# Engineering a nanobody against a biotin-requiring enzyme from Roseovarius lutimaris

Target sequence: MVGTFYSRPSPDEPEFVSVGTQVEIGTPVCIIEVTKLFTTIESTKAGTVKAILAEDGQLVDYGQALFVID

Starting nanobody, numbered sequentially along the chain: QVQLQESGGGLVQAGDSLRLSCAASGRISSNYTMGWFRQAPGKEREFVAASTPGPIIIDSVKGRFTISRNNAKNTVYLQMNSLKPEDTAVYYCVALRKYRVDGVIILGEPDYWGQGTQVTVSS

All structures and effects on binding described here were computed, not measured.

## CDR2 and the center of CDR3

The first mutant combined P53N in CDR2 with I105V in CDR3. Pro53 had no stable target contact, while Ile105 lay against the target's Gly63 and Ala65 and made backbone hydrogen bonds with its Gln64 and Leu66. The mutant outperformed the starting design in silico and became the parent sequence. Val105 preserved those contacts, and Asn53 hydrogen-bonded to the backbone of target Tyr62. That bond may explain the gain, although neither change was tested alone.

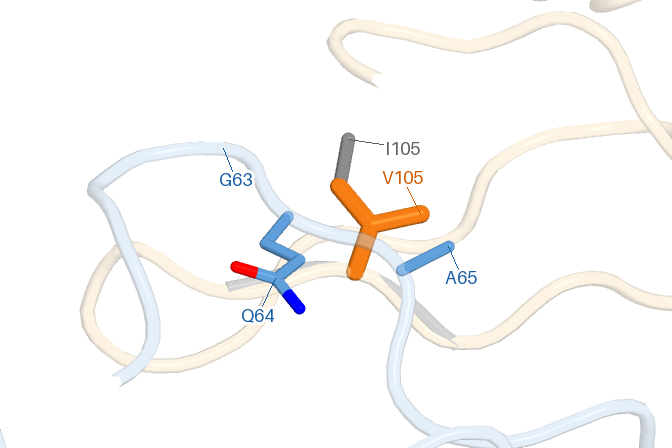
I105V beside target Gly63, Gln64 and Ala65, with the old side chain gray, the new one orange and target residues blue. Here and below, any dashes link polar atoms that lie close in one sampled model; a bond that most other predictions lack is treated as absent in the text.

G108K replaced a CDR3 glycine that grazed the target's Lys45, Ile69 and Asp70. Predicted affinity decreased sharply, and no reliable complex emerged. A long, positive side chain may have lacked room here or been repelled by Lys45.

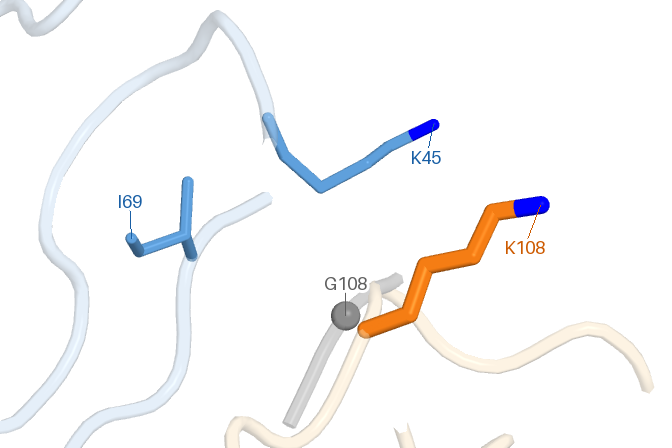
G108K with target Lys45 and Ile69.

K98R exchanged one basic residue for another at a CDR3 position without lasting target contact. Predicted affinity was essentially unchanged, and the parent sequence stayed. Arg98 only brushed target Gly63, apparently too lightly to matter.

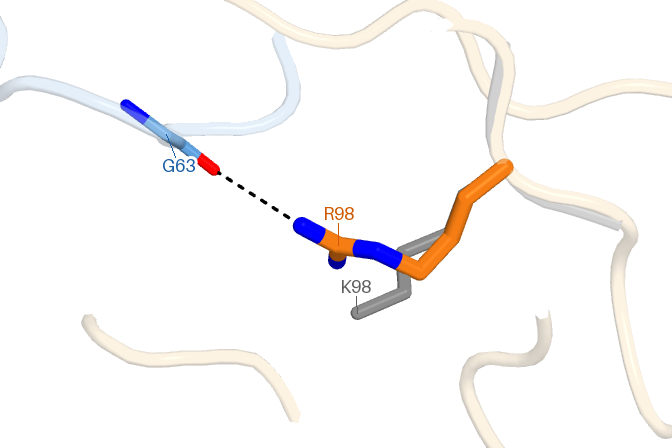
K98R near target Gly63.

The next mutant paired G103A with I106V. Gly103 had shared a backbone hydrogen bond with target Gly63, and Ile106 had nestled against target Ser43, Phe67 and Ile69. The pair underperformed badly in silico, leaving the binding mode uncertain. Alanine could have restricted a backbone turn, or the shorter valine could have left a cavity.

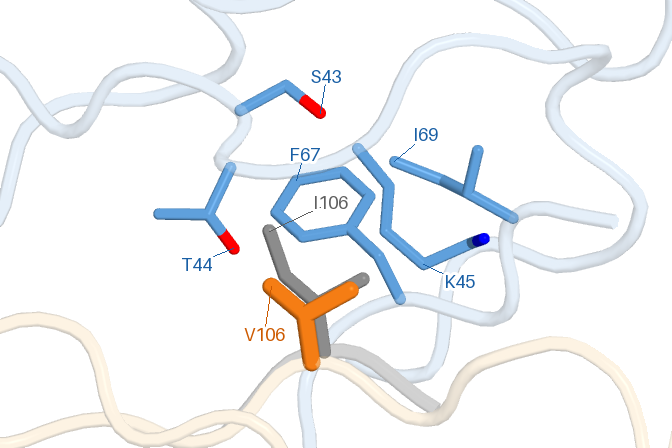
I106V with target Ser43, Phe67, Ile69 and their neighbors.

V105S and I106L altered adjacent residues, one resting on target Gly63 and Ala65, the other on Ser43, Phe67 and Ile69. A large decrease in predicted affinity followed, with no dependable placement of the nanobody. Valine and isoleucine branch at the beta carbon and favor an extended backbone, so losing both may have weakened the strand-like pairing with the target.

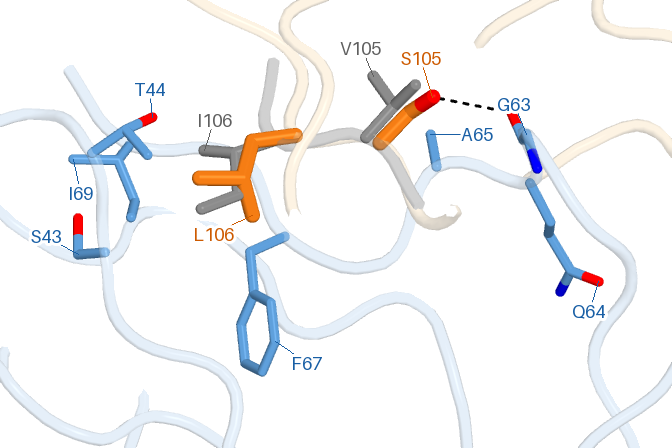
V105S and I106L with target residues including Gly63, Ala65, Phe67 and Ile69.

V104H put a polar ring in place of a valine that touched the target's Ile41 and Leu66. The mutant performed about as well as the parent sequence in silico and was not retained. His104 kept the Leu66 contact and hydrogen-bonded to the backbone of target Asp61, while nanobody Arg100 gained a backbone hydrogen bond to target Thr44. These bonds may have offset the lost Ile41 contact.

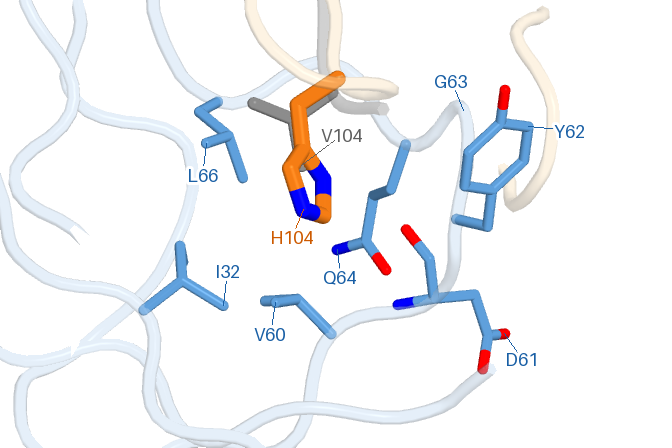
V104H with target residues including Ile32, Asp61 and Leu66.

L107Y enlarged a leucine that sat against target Ala65 and Val68 and paired its backbone with Phe67 and Ile69. Predicted affinity fell steeply, and the complex could not be modelled with confidence. The hydroxyl-bearing ring was probably a poor fit for this small nonpolar surface.

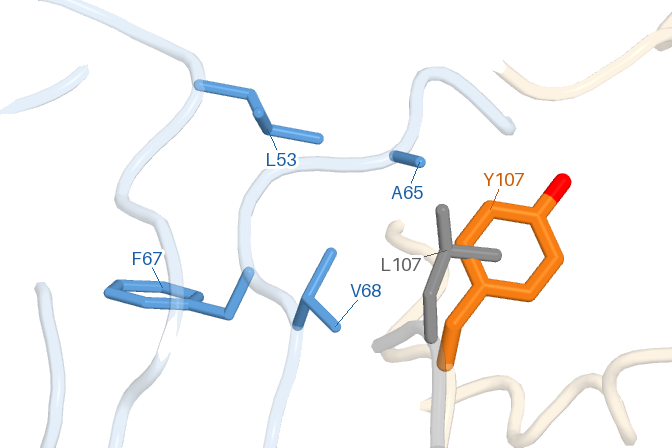
L107Y with target Leu53, Ala65, Phe67 and Val68.

## The flanks of CDR3 and nearby CDR2

L96P changed a residue near the start of CDR3 that only skimmed target Val68. This mutant underperformed in silico. Pro96 made no consistent contact, and the nanobody shifted: framework Phe37 reached target Val68 and Asp70, and framework Arg45 formed a salt bridge with Asp70. Meanwhile, nanobody Tyr99 lost target Lys45, and Val101 lost target Ile41 and Thr44. Proline may have bent the base of the loop, at a cost the framework contacts did not repay.

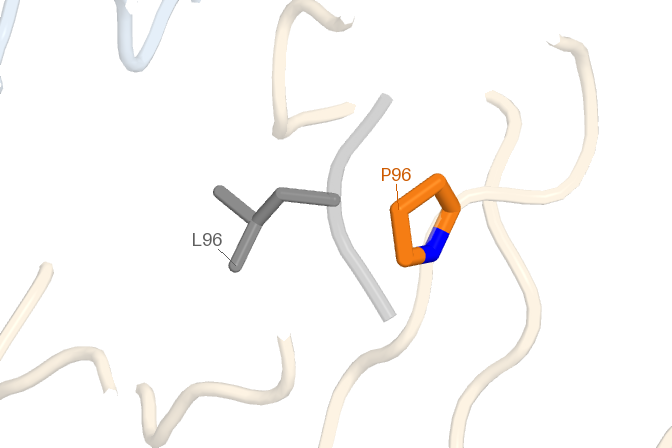
L96P, with the old nanobody overlaid on the new pose.

T52N and Y99I were introduced together. Thr52 in CDR2 had lightly touched target Ala65, and Tyr99 had leaned on target Lys45. Predicted affinity decreased. Asn52 hydrogen-bonded to the backbone of target Gly63 and Ile99 still met Lys45, but nanobody Asp102 and Ile106 lost target Ile41 and Ser43, respectively. Either change could have unsettled CDR3.

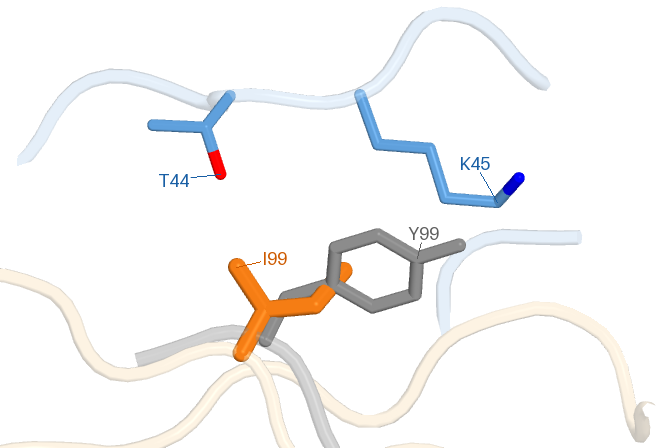
Y99I with target Thr44 and Lys45.

L107V shortened the leucine that covered target Ala65 and Val68. The mutant greatly underperformed the parent sequence in silico and yielded no trustworthy complex. Valine may have been too short to cover the patch. Together with the tyrosine result, this suggested a need for leucine's particular size and shape.

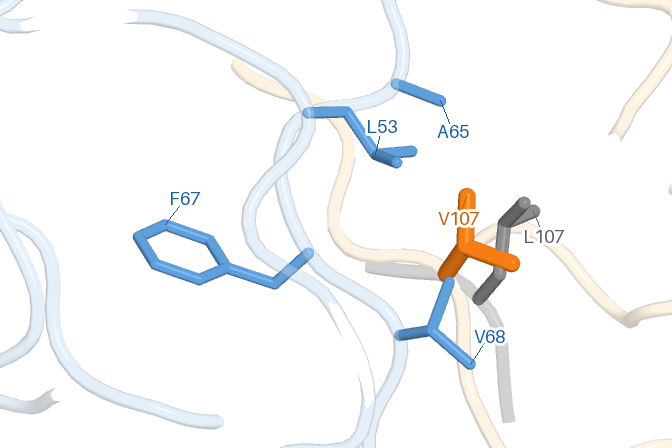
L107V with target Leu53, Ala65, Phe67 and Val68.

D59N removed a negative charge from CDR2. Asp59 had been near target Glu55 in the starting model but had no persistent contact in the parent sequence. Predicted affinity held roughly level, and the change was set aside. Asn59 grazed Glu55, and framework Phe47 gained contact with target Leu53. Any repulsion between the acids had probably been weak.

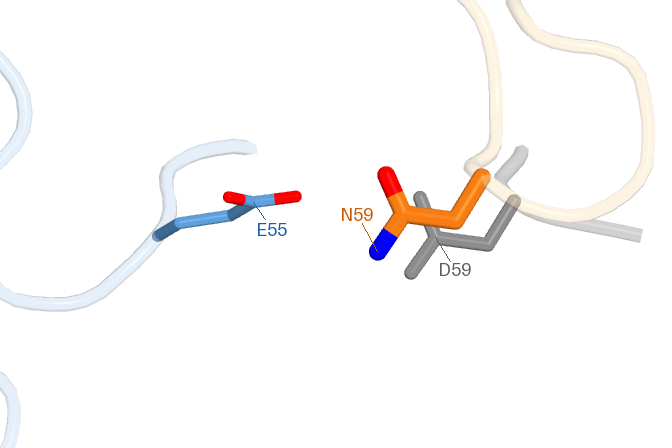
D59N near target Glu55.

## CDR3 along the target's C-terminal strand

V105I with I106V swapped the residue over target Gly63 and Ala65 with the one facing Ser43, Phe67 and Ile69. Predicted affinity decreased markedly, and no convincing binding mode was found. Because the starting design had accommodated Ile105, suspicion fell on Val106, which had also accompanied G103A. It was never tested alone, however.

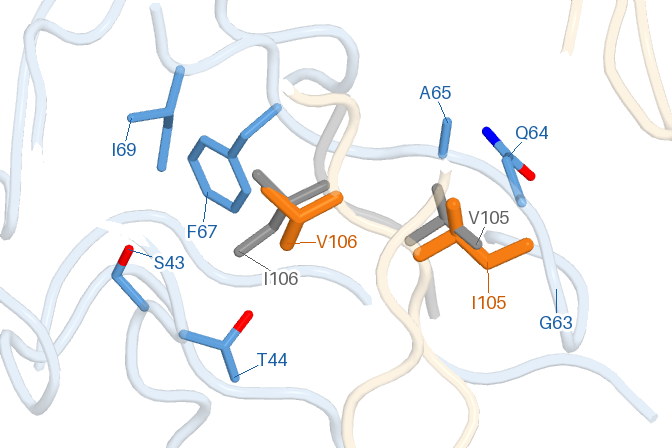
V105I and I106V with target residues including Gly63, Ala65, Phe67 and Ile69.

G108D and E109K replaced the glycine beside target Lys45, Ile69 and Asp70 and the glutamate lying against Asp70. In silico, the mutant underperformed by a wide margin, and its position on the target was unresolved. Although the new charges might have complemented Lys45 and Asp70, an aspartate may have been no easier than lysine to fit at position 108. The charge reversal at 109 could also have contributed.

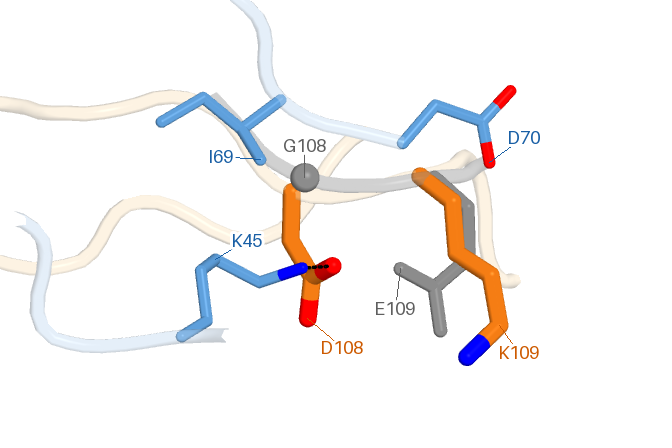
G108D and E109K with target Lys45, Ile69 and Asp70.

I106M substituted a flexible, unbranched side chain for the isoleucine against target Ser43, Phe67 and Ile69. The result was a decrease in predicted affinity. Met106 retained Ser43 and Phe67 but not Ile69, and nanobody Val104 lost target Ile41, although framework Glu44 gained a salt bridge with target Lys50. Isoleucine's compact, branched shape seemed to matter beyond its hydrophobicity.

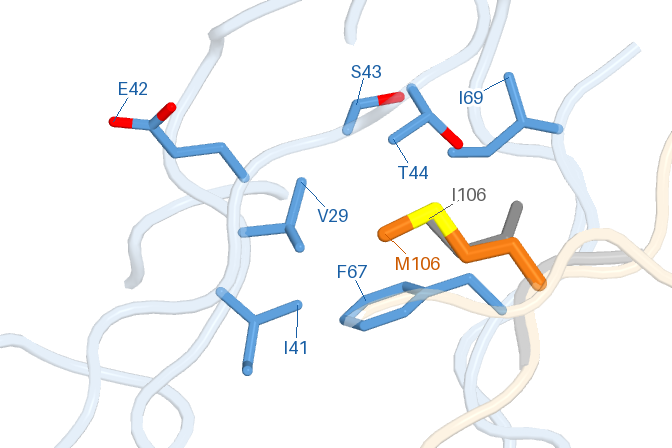
I106M with target residues including Ile41, Ser43, Phe67 and Ile69.

## CDR3 near target Lys45, Tyr62 and Asp70

Y99L and R100K changed the tyrosine on target Lys45 and an arginine in slight contact with target Thr44 and Gly63. The combination underperformed in silico. Leu99 still touched Lys45, Lys100 found no regular partner, and nanobody Ile106 lost target Ser43. The Y99I mutant had lost that same contact, hinting that the aromatic ring helped seat the loop, though both mutants carried a second change.

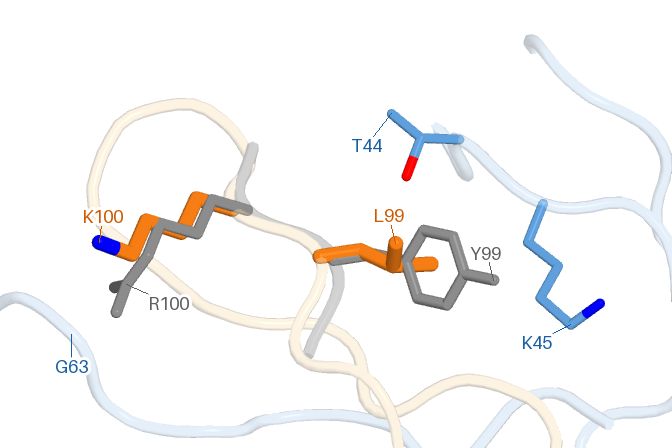
Y99L and R100K with target Thr44, Lys45 and Gly63.

E109P replaced the glutamate that rested against the target's likewise acidic Asp70. Predicted affinity increased greatly, and this mutant became the parent sequence. Pro109 lay against both Lys45 and Asp70. In the framework, Phe37 gained contact with target Asp70, Glu44 formed a salt bridge with target Lys50, and Arg45 made a backbone hydrogen bond to Lys50. Proline probably helped by removing charge repulsion and stiffening the loop, allowing the framework to settle closer.

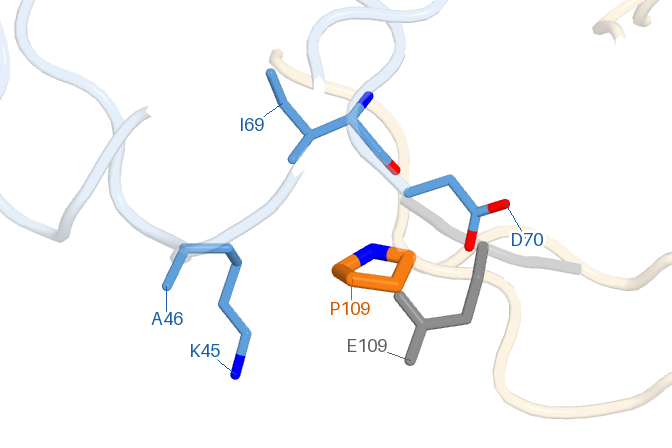
E109P with target Lys45, Ala46, Ile69 and Asp70.

P55G in CDR2 and R100L in CDR3 changed residues that had no steady hold on the target in the new parent sequence. The mutant outperformed that sequence in silico and replaced it. Leu100 settled against target Tyr62. Gly55 remained out of contact, but nanobody Asn53 now touched target Ala65 and hydrogen-bonded to its backbone. The gain could have come from leucine covering the aromatic ring, from a more flexible CDR2, or from both.

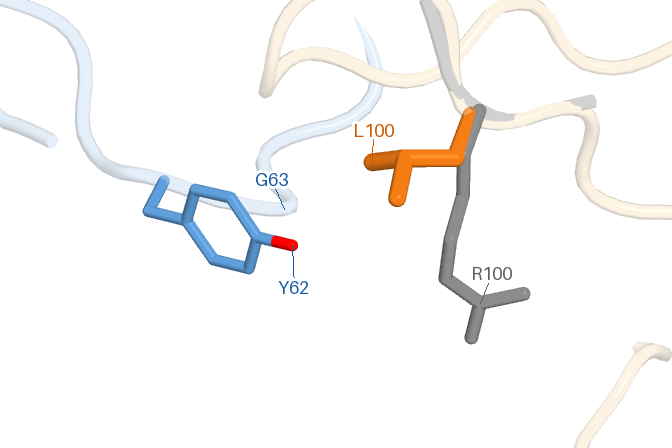
R100L with target Tyr62 and Gly63.

L100K and V101I modified the leucine on target Tyr62 and the valine on target Ile41. Predicted affinity went down. Lys100 touched and hydrogen-bonded to Tyr62, Ile101 reached target Thr44 as well as Ile41, and nanobody Ile106 traded target Ser43 for Ile69. The contacts did not clearly explain the decline, although moving a charged group out of water can cost more than a hydrogen bond returns.

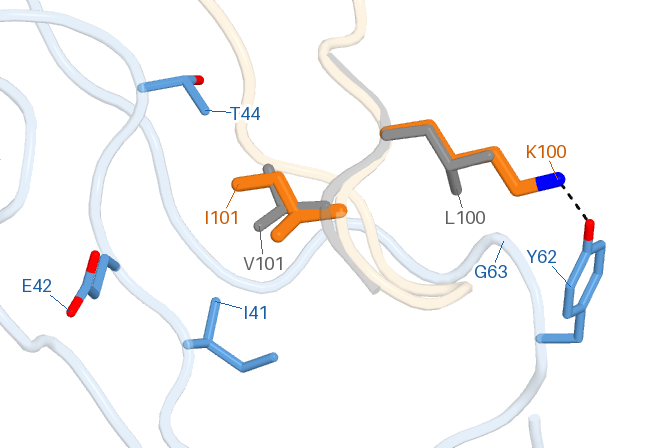
L100K and V101I with target residues including Ile41, Thr44 and Tyr62.

G108S with P109E added a small side chain where glycine skirted target Lys45 and Ile69, and restored glutamate where proline met Lys45 and Asp70. This mutant underperformed severely in silico. Ser108 touched Lys45, both new residues hydrogen-bonded to the backbone of Ile69, and nanobody Ile106 regained contact with Ile69. However, Glu109 again placed negative charge near Asp70, and framework Phe37 lost that residue. Undoing E109P could account for much of the decrease, leaving serine's share uncertain.

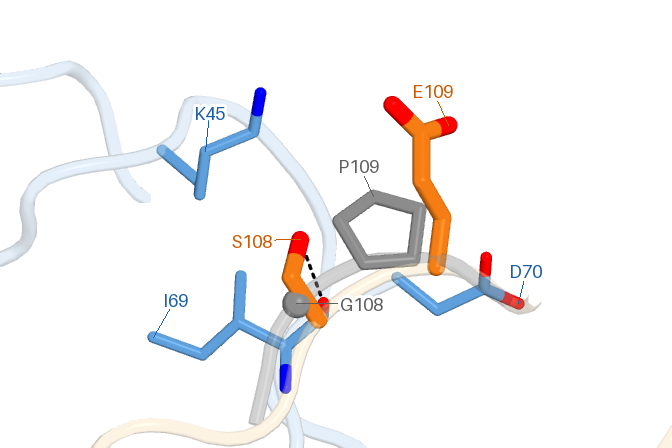
G108S and P109E with target Lys45, Ile69 and Asp70.

## The complete interface

The best design carried P53N, P55G, R100L, I105V and E109P. It far outperformed the starting nanobody in silico, and its interface was predicted with confidence.

Final sequence: QVQLQESGGGLVQAGDSLRLSCAASGRISSNYTMGWFRQAPGKEREFVAASTNGGIIIDSVKGRFTISRNNAKNTVYLQMNSLKPEDTAVYYCVALRKYLVDGVVILGPPDYWGQGTQVTVSS

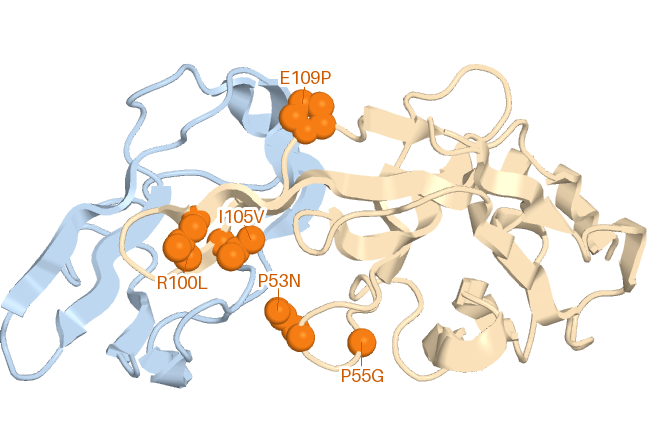
The final complex, with the target pale blue, the nanobody pale orange and side chains that differ from the start as orange spheres.

The predictions favored an extended CDR3 whose Gly103, Val105 and Leu107 paired through their backbones with the target between Gly63 and Ile69. Along this segment, they favored valine or isoleucine at 105, isoleucine at 106 against target Ser43 and Phe67, and leucine at 107 over target Ala65 and Val68. Glycine at 108 and proline at 109, beside target Lys45 and Asp70, completed the preferred pattern.

Around this core, the best model placed Tyr99 on target Lys45, nonpolar Leu100 on target Tyr62, and Val101 and Val104 on target Ile41, although position 104 also tolerated histidine. In CDR2, Asn53 bonded to the target backbone and Ile56 covered target Leu53. The framework supplied Phe47 against target Ala51 and Val68, Phe37 and Arg45 at target Asp70, and Glu44 opposite target Lys50.

The predictions argued against reshaping residues 106 and 107, placing proline at 96, or putting an acid at 109 next to target Asp70. Every mutant that replaced Gly108 also fared poorly. Added hydrogen bonds alone did not ensure higher predicted affinity, and the favored designs kept the CDR3 backbone pairing and its close nonpolar fit intact.